Researcher: The site is a largely helical surface where small alanines and valines lie among exposed aromatic rings and charged side chains. How does a nanobody cover the nonpolar parts while accommodating the charges? The target is an ATP-cone domain-containing protein from the Microgenomates group.

Target sequence: MNINVLKKGGSTEPFYKDKITRVITAAGLNPQESGTLSETINQWAQSQQDPIPTNQIRNKVLEELQKINPHVADVFIWYEKSKETASDTGPKDLNP

Starting nanobody: EVQLVESGGGLVQAGGSLRLSCVASGITISNAILAWYRQPPGNERDWVATIAEGREHYADSVKGRFTVSRDNAKNTLYLQMNSLEPEDTATYYCWDLVRDIWGQGTLVTVSS

Here is the predicted structure of the unmutated complex.
């Protein structure tokens, strides 16, 4: 059963574990651990009230990463901060 | 707007070397989190390497053979591939993690 994610702007979209898998793998988690963690997140999401606020998904991913590999968790925190900056500030005008 | 364009792929014999380039436009790569993925024929995309704030991270299958780097002046990400094996045959993609932007890929074929 698909559950939806509530984005900061108020829109919703379906929850997709594949994006989580790609991000945590690229942050340094090996592919087998990434698949297992992503499935853990997917099953947790199925038990939540639809739609799930995106920050709750972020927090759950971080919680599970810290149990498995704190170094990967630190990269994930940095990724989330970078995503927030890119989305909120818009273009790449970095001259000042 | 934002584009990533890979190049440098080709045919190379096993044991050889190749350097891939990923030229970025519309973004400044110095602060970006960038990754290389590859898609072997008939398979899904596999993670190869990531570079973020001077940290490099590699899949076990390529450690010691591949090196990811960037040239901020050219706004270009590189993948230096040494000691190539037939199993390295794939289309190689660069990916901006934060913006979720992929290049079109460059084909690397390693012959025995």
């Amino acid at each position: 059963m698909n559950i939806n994610v509530l984005k900061k702007g108020g829109s919703t979209e379906p929850f997709y574990k594949d994006k989580i898998t790609r991000v945590i793998t690229a942050a340094g988690l090996n592919p087998q651990e990434s698949g297992t963690l992503s499935e853990t997140i997917n099953q947790w999401a199925q038990s939540q009230q639809d739609p799930i606020p995106t920050n709750q998904i972020r927090n759950k991913v971080l919680e599970e990463l810290q149990k498995i590999n704190p170094h990967v968790a630190d990269v994930f925190i940095w990724y989330e901060k970078s995503k927030e900056t890119a989305s909120d500030t818009g273009p790449k005008d970095l001259n000042p | 707007e934002v584009q990533l364009v890979e190049s440098g792929g080709g045919l190379v014999q096993a044991g050889g070397s190749l350097r891939l380039s990923c030229v970025a436009s519309g973004i400044t790569i110095s602060n970006a989190i960038l990754a290389w993925y590859r898609q072997p024929p008939g398979n899904e995309r596999d993670w190869v390497a990531t570079i973020a704030e001077g940290r490099e991270h590699y899949a076990d299958s390529v450690k010691g053979r591949f090196t990811v780097s960037r040239d901020n002046a050219k706004n270009t990400l590189y993948l230096q591939m040494n000691s190539l094996e037939p199993e390295d045959t794939a289309t190689y993609y660069c990916w901006d993690l934060v913006r979720d932007i992929w290049g079109q890929g460059t084909l690397v074929t390693v012959s025995s």

Modeller: Every structure and binding outcome here is computed, not measured. Numbering runs sequentially along each chain, without an antibody scheme. Mutations are always in the nanobody, and each design is compared with the current lead, initially the starting sequence.

Researcher: Thr50 in CDR2 rests against the target's Ala26 and hydrogen bonds to its backbone. What happens with Thr50 to Trp?

Modeller: It ranks worse, and the complex has no reliable predicted arrangement. Threonine brings a hydroxyl close to the target's backbone with little bulk, and an indole probably needs more room than this spot offers.

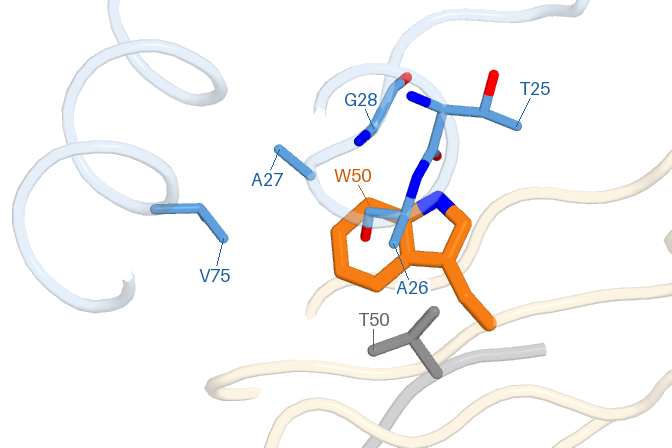
Thr50 to Trp near target Ala26, Ala27 and Val75, with the old side chain gray, the new one orange and target residues blue. Only one of the repeated predictions is pictured each time, with dashes for its possible hydrogen bonds; the text goes by what most predictions agree on, which may be fewer bonds.

Researcher: And a single ring against the target's Ala26, with Thr50 to Phe?

Modeller: That comes out behind in the prediction too, with the binding geometry uncertain. Phenylalanine is still much larger than threonine, and its side chain cannot donate the hydrogen bond.

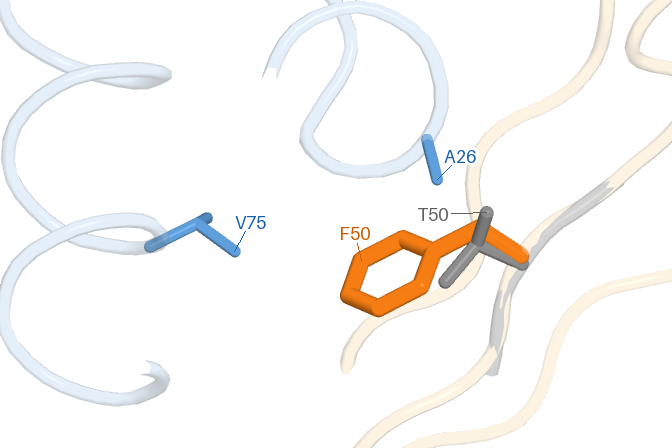
Thr50 to Phe, laid onto the earlier pose, with target Ala26 and Val75.

Researcher: Thr50 to Tyr puts both a ring and a hydroxyl in that position. How does it fare?

Modeller: It is a predicted loss, again without a dependable model. The hydroxyl sits at the far end of the ring, presumably too far out to replace threonine's bond to the target's Ala26.

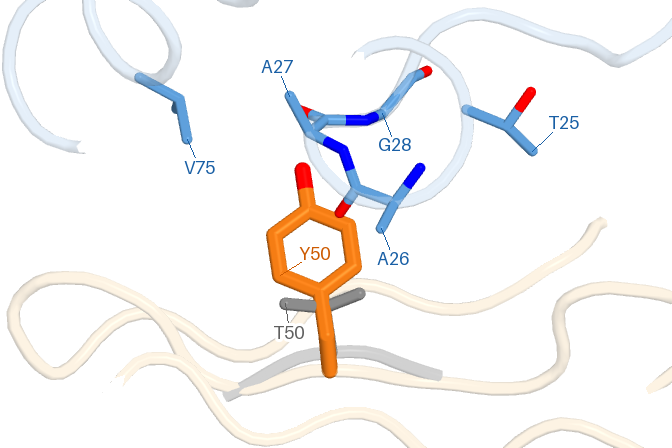
Thr50 to Tyr, laid onto the earlier pose, with target Thr25 through Gly28 and Val75.

Researcher: In CDR3, Asp100 forms salt bridges with the target's Lys19 and Arg22. What about Asp100 to His?

Modeller: The mutation is expected to hurt, and the nanobody's placement becomes unclear. Histidine is mostly neutral, so it likely cannot stand in for a carboxylate facing positive side chains.

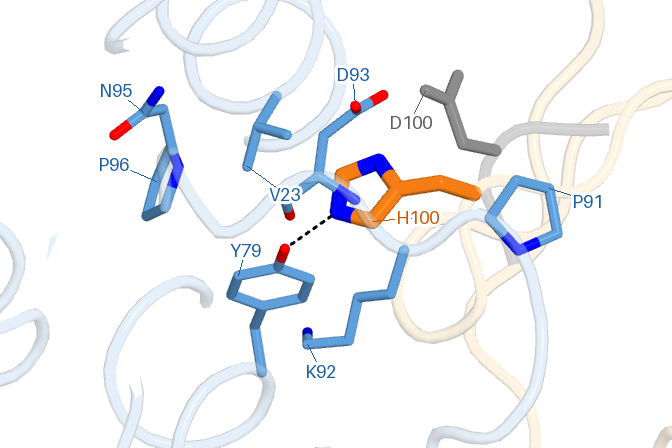
Asp100 to His, with target residues including Val23, Tyr79 and Asp93.

Researcher: Ile33 in CDR1 lies against the target's Trp78 and Tyr79. What does Ile33 to Thr do?

Modeller: It ranks lower, with no trustworthy picture of the contacts. Threonine keeps the branched shape but is shorter and more polar, which probably makes it a poorer cover for aromatic rings.

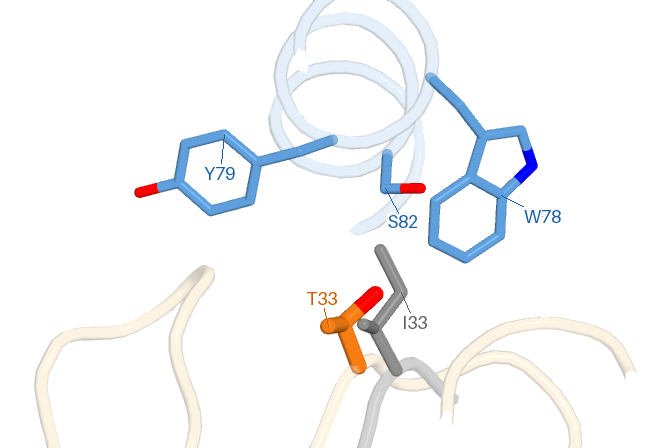
Ile33 to Thr beside target Trp78, Tyr79 and Ser82.

Researcher: The nanobody's Thr28, also in CDR1, has no consistent contact with the target. And Thr28 to Ser?

Modeller: That comes out ahead in the prediction and becomes the current lead. Serine makes no lasting contact either, so the interface does not explain the result.

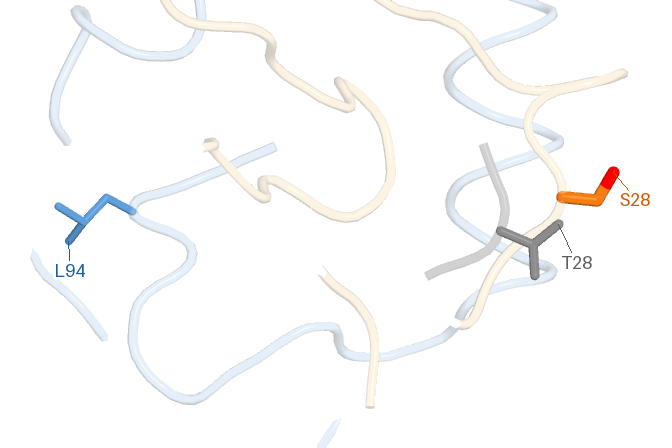
Thr28 to Ser, with target Leu94.

Researcher: With Ser28 carried forward, Asp100 has a salt bridge to the target's Lys19. What comes of Asp100 to Tyr?

Modeller: A large predicted loss. No convincing complex emerges, but tyrosine removes the negative charge and adds a bulky ring, and either could disrupt the pairing with lysine.

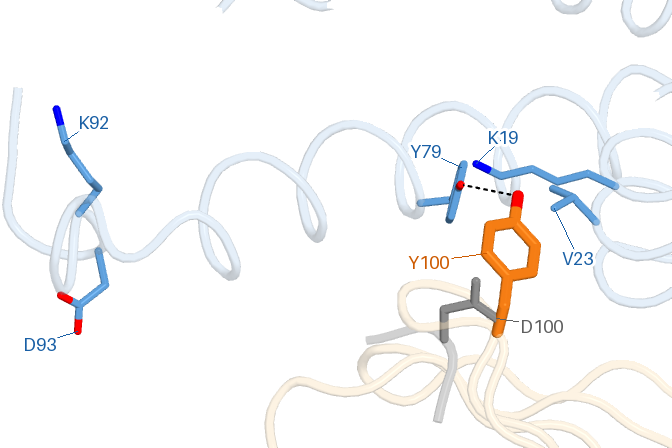
Asp100 to Tyr, with target residues including Lys19, Tyr79 and Asp93.

Researcher: Trp95 in CDR3 covers the target's Arg22 and Val23. How does Trp95 to Asp compare?

Modeller: It ranks far worse, and the docking is unresolved. An acid near arginine may sound attractive, but the indole likely serves as a broad surface for valine and the arginine's long side chain. Aspartate cannot supply that.

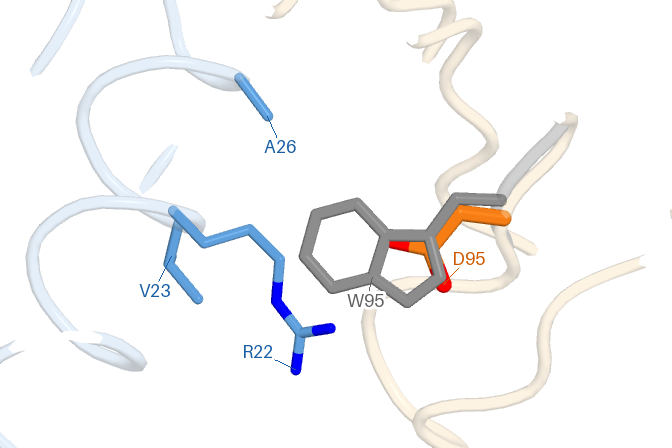
Trp95 to Asp near target Arg22, Val23 and Ala26.

Researcher: Leu97 in CDR3 touches the target's Ala26 and Tyr79. What about Leu97 to Ile?

Modeller: It comes out far behind in the prediction, with no well-defined binding mode. These residues are isomers, so shape is the likely issue: isoleucine branches right beside the backbone, whereas leucine branches a carbon farther out.

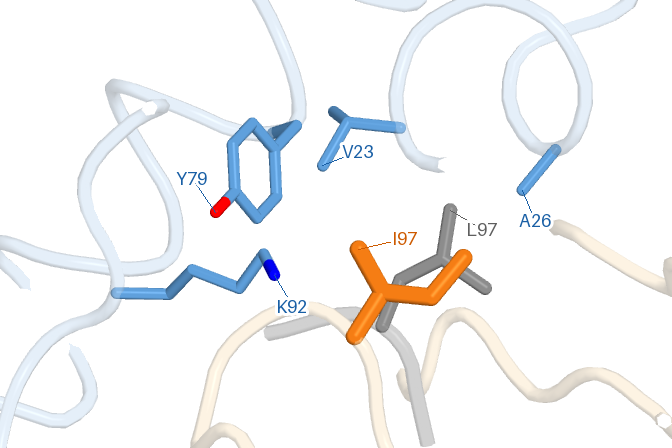
Leu97 to Ile, with target Val23, Ala26, Tyr79 and Lys92.

Researcher: Asp100 to Asn puts an amide where the carboxylate pairs with the target's Lys19. What is the outcome?

Modeller: It is expected to hurt badly, and the modelled complex is unreliable. Asparagine is nearly the same size as aspartate, so this points to charge as what histidine and tyrosine also lacked.

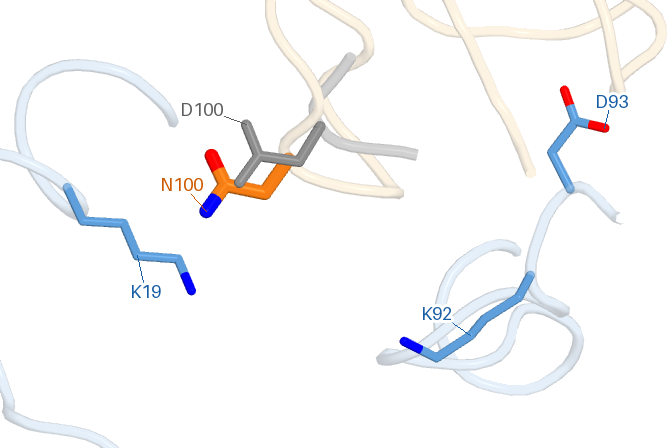
Asp100 to Asn near target Lys19, Lys92 and Asp93.

Researcher: His57 in CDR2 sits against the target's Gly28. How does His57 to Leu rank?

Modeller: It ranks higher and takes over as the current lead. Leucine contacts the target's Ala27, and elsewhere the nanobody's Asp100 gains close packing with the target's Lys19. An aliphatic side chain plausibly suits alanine's methyl group better than a polar imidazole does.

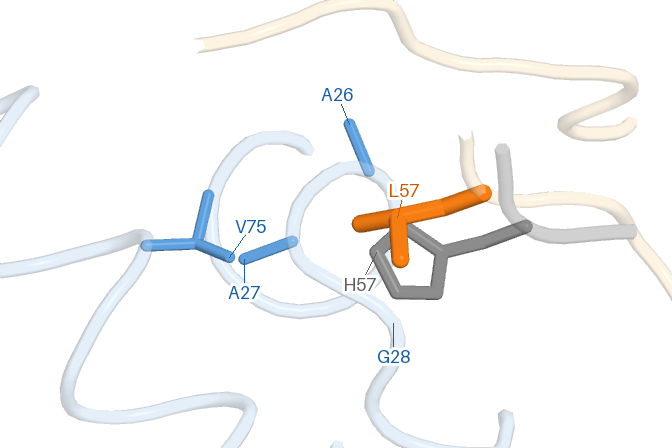
His57 to Leu beside target Ala26, Ala27, Gly28 and Val75.

Researcher: From that lead, with Leu57 against the target's Ala27, what does Leu57 to Asn give?

Modeller: A predicted loss, so leucine stays. Asparagine only grazes the target's Ala27 and Val75. Like histidine it is polar, which supports the idea that this patch prefers a hydrocarbon partner.

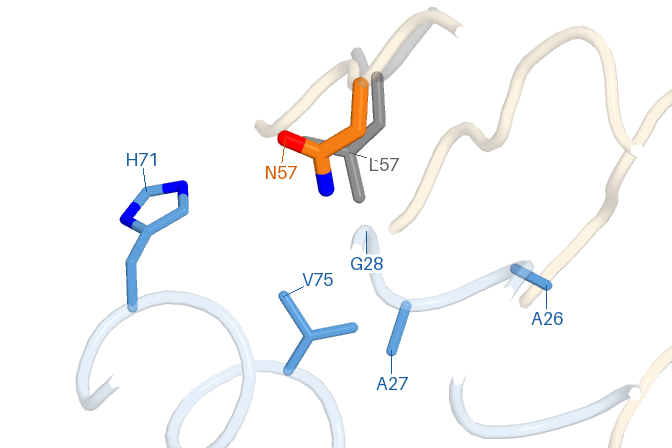
Leu57 to Asn, with target residues including Ala27, His71 and Val75.

Researcher: Thr50 still hydrogen bonds to the backbone of the target's Ala26. What does Thr50 to Phe do alongside Ser28 and Leu57?

Modeller: It ranks far lower, and no credible arrangement is found. The changes elsewhere do not appear to make room for a ring or compensate for the missing hydroxyl.

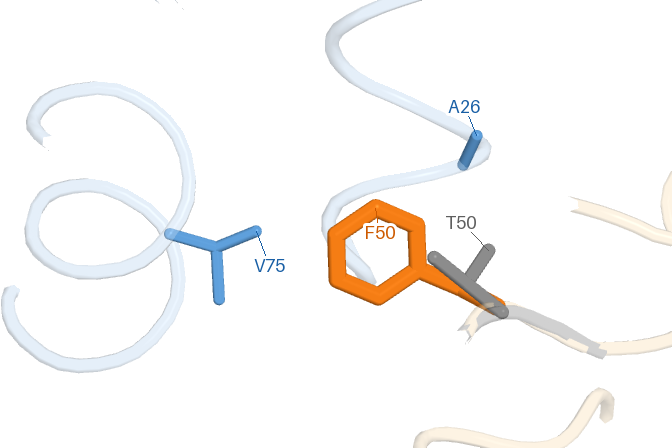
Thr50 to Phe, laid onto the earlier pose, near target Ala26 and Val75.

Researcher: Leu97 continues to meet the target's Ala26 and Tyr79. And Leu97 to Thr?

Modeller: That is a large predicted loss, with the contacts too uncertain to describe. Threonine branches beside the backbone, as isoleucine does, and is also shorter and polar. It probably fills this nonpolar space poorly.

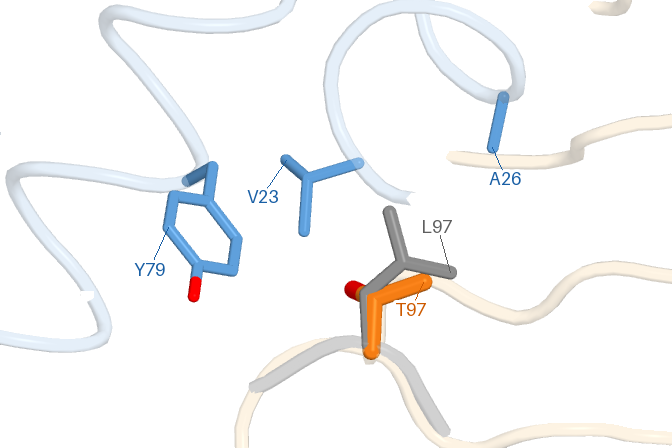
Leu97 to Thr, laid onto the earlier pose, with target Val23, Ala26 and Tyr79.

Researcher: Ala52 in CDR2 just brushes the target's Trp78 in the current lead. What happens with Ala52 to Trp?

Modeller: It ranks about the same, so alanine is kept. The new indole lies against the target's Val75 and Trp78. There seems to be room for a ring here, but the added contact brings no predicted gain.

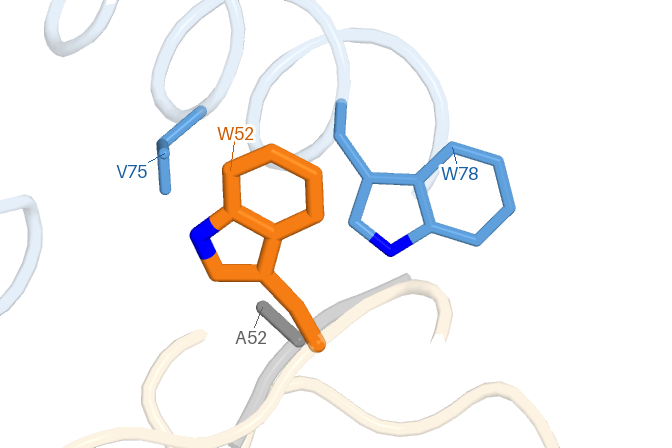
Ala52 to Trp beside target Val75 and Trp78.

Researcher: Its neighbor Glu53 leans on the target's Trp78. How does Glu53 to Arg fare?

Modeller: It ranks better and is the current lead from here. Arginine also rests on Trp78, so the contacts alone do not explain the difference. A positive guanidinium can interact favorably with an indole face, and the reversed charge may suit the target's nearby Asp74, but both are inferences.

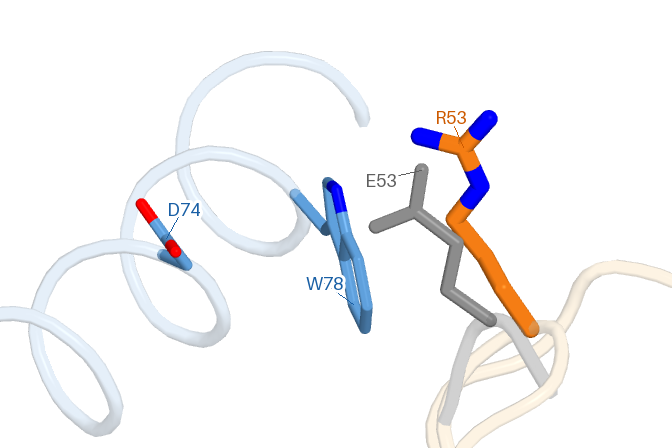
Glu53 to Arg with target Asp74 and Trp78.

Researcher: Val98 in CDR3 contacts the target's Tyr79, Ser82 and Lys83, and its backbone hydrogen bonds to Lys83. What about Val98 to Pro?

Modeller: It comes out roughly level in the prediction, and valine remains. Proline touches the same residues without the hydrogen bond. The nanobody's Arg99 gains contact with the target's Ala86, while its Leu97 loses contact with the target's Ala26. These shifts may offset each other.

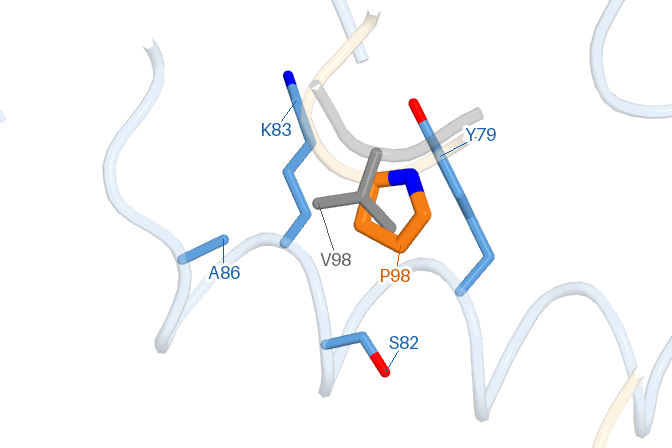
Val98 to Pro among target Tyr79, Ser82, Lys83 and Ala86.

Researcher: Trp95 still lies across the target's Arg22 and Val23. What does Trp95 to Phe do?

Modeller: It ranks far worse. Phenylalanine makes only glancing contact with Arg22 and no longer covers Val23. The nanobody also loses Tyr37's hydrogen bond to the Arg22 backbone, Arg55's salt bridge to Asp74, and Val98's backbone bond to Lys83. Aromatic character alone seems insufficient, and the full indole may seat the whole interface.

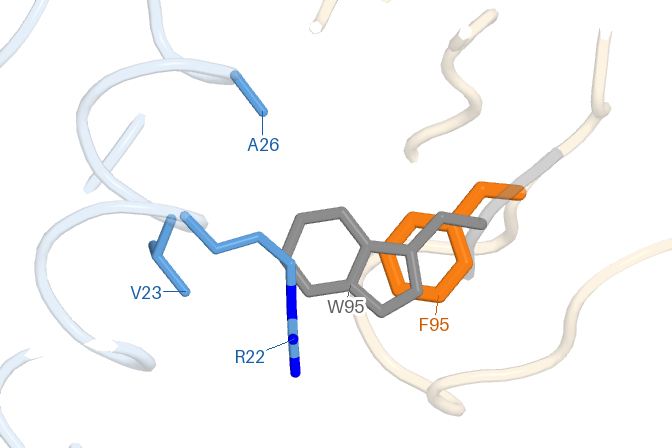
Trp95 to Phe near target Arg22, Val23 and Ala26.

Researcher: With Arg53 in place, Leu97 touches the target's Ala26 and Tyr79. How does Leu97 to Ile compare in this background?

Modeller: It is expected to hurt substantially. Isoleucine keeps the target's Tyr79 but meets Val23 instead of Ala26. The nanobody's Arg55 loses its salt bridge to the target's Asp74, and its Asp100 is no longer close to the target's like-charged Asp93, a relief that is apparently not enough. The different branching probably shifts how the partners sit together.

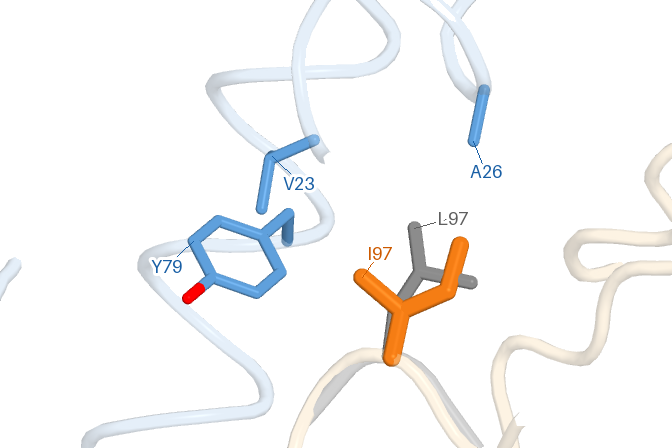
Leu97 to Ile with target Val23, Ala26 and Tyr79.

Researcher: Which design stands highest overall?

Modeller: The one combining Thr28 to Ser, His57 to Leu and Glu53 to Arg. It ranks far better than the starting nanobody, and its interface is predicted with confidence.

Final nanobody: EVQLVESGGGLVQAGGSLRLSCVASGISISNAILAWYRQPPGNERDWVATIARGRELYADSVKGRFTVSRDNAKNTLYLQMNSLEPEDTATYYCWDLVRDIWGQGTLVTVSS

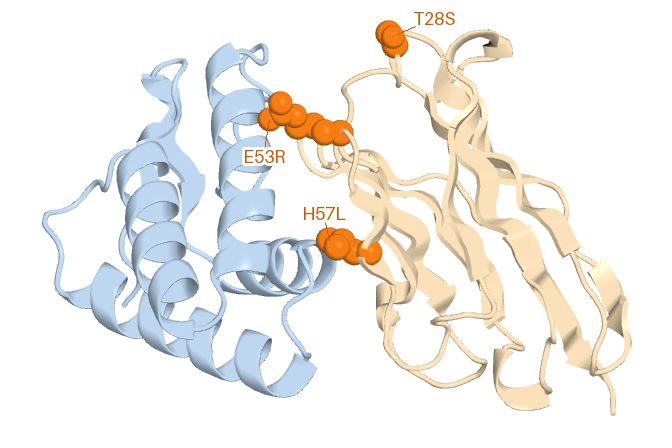
The final complex, target pale blue and nanobody pale orange, with the side chains at positions 28, 53 and 57 as orange spheres.

Researcher: What does this target want from a binder?

Modeller: The predictions favor a closely fitted nonpolar center. On the nanobody, that means a full indole at 95 over the target's Arg22 and Val23, leucine at 97 against Ala26 and Tyr79, and isoleucine at 33 against Trp78 and Tyr79. An aliphatic residue at 57 covers the target's Ala27 and Val75.

Around that center, they favor a small hydroxyl-bearing residue at 50 for the target's Ala26 backbone, a negative charge at 100 for Lys19 despite the nearby Asp93, and arginine over glutamate at 53 beside Trp78. In the final model, the nanobody's Arg55 pairs with the target's Asp74, touches Trp78 and bonds to the His71 backbone. Framework Tyr37 bonds to the target's Arg22 backbone, and framework Trp47 covers Thr25, Ala26 and Gly28. Those nanobody positions are not varied, so their preferences are untested.

Positions 52 and 98 tolerate the substitutions tried, and serine is favored at 28 for no evident reason. The predictions argue against rings at 50, neutral residues at 100, smaller side chains at 95, branching next to the backbone at 97, and polar residues at 33 or 57.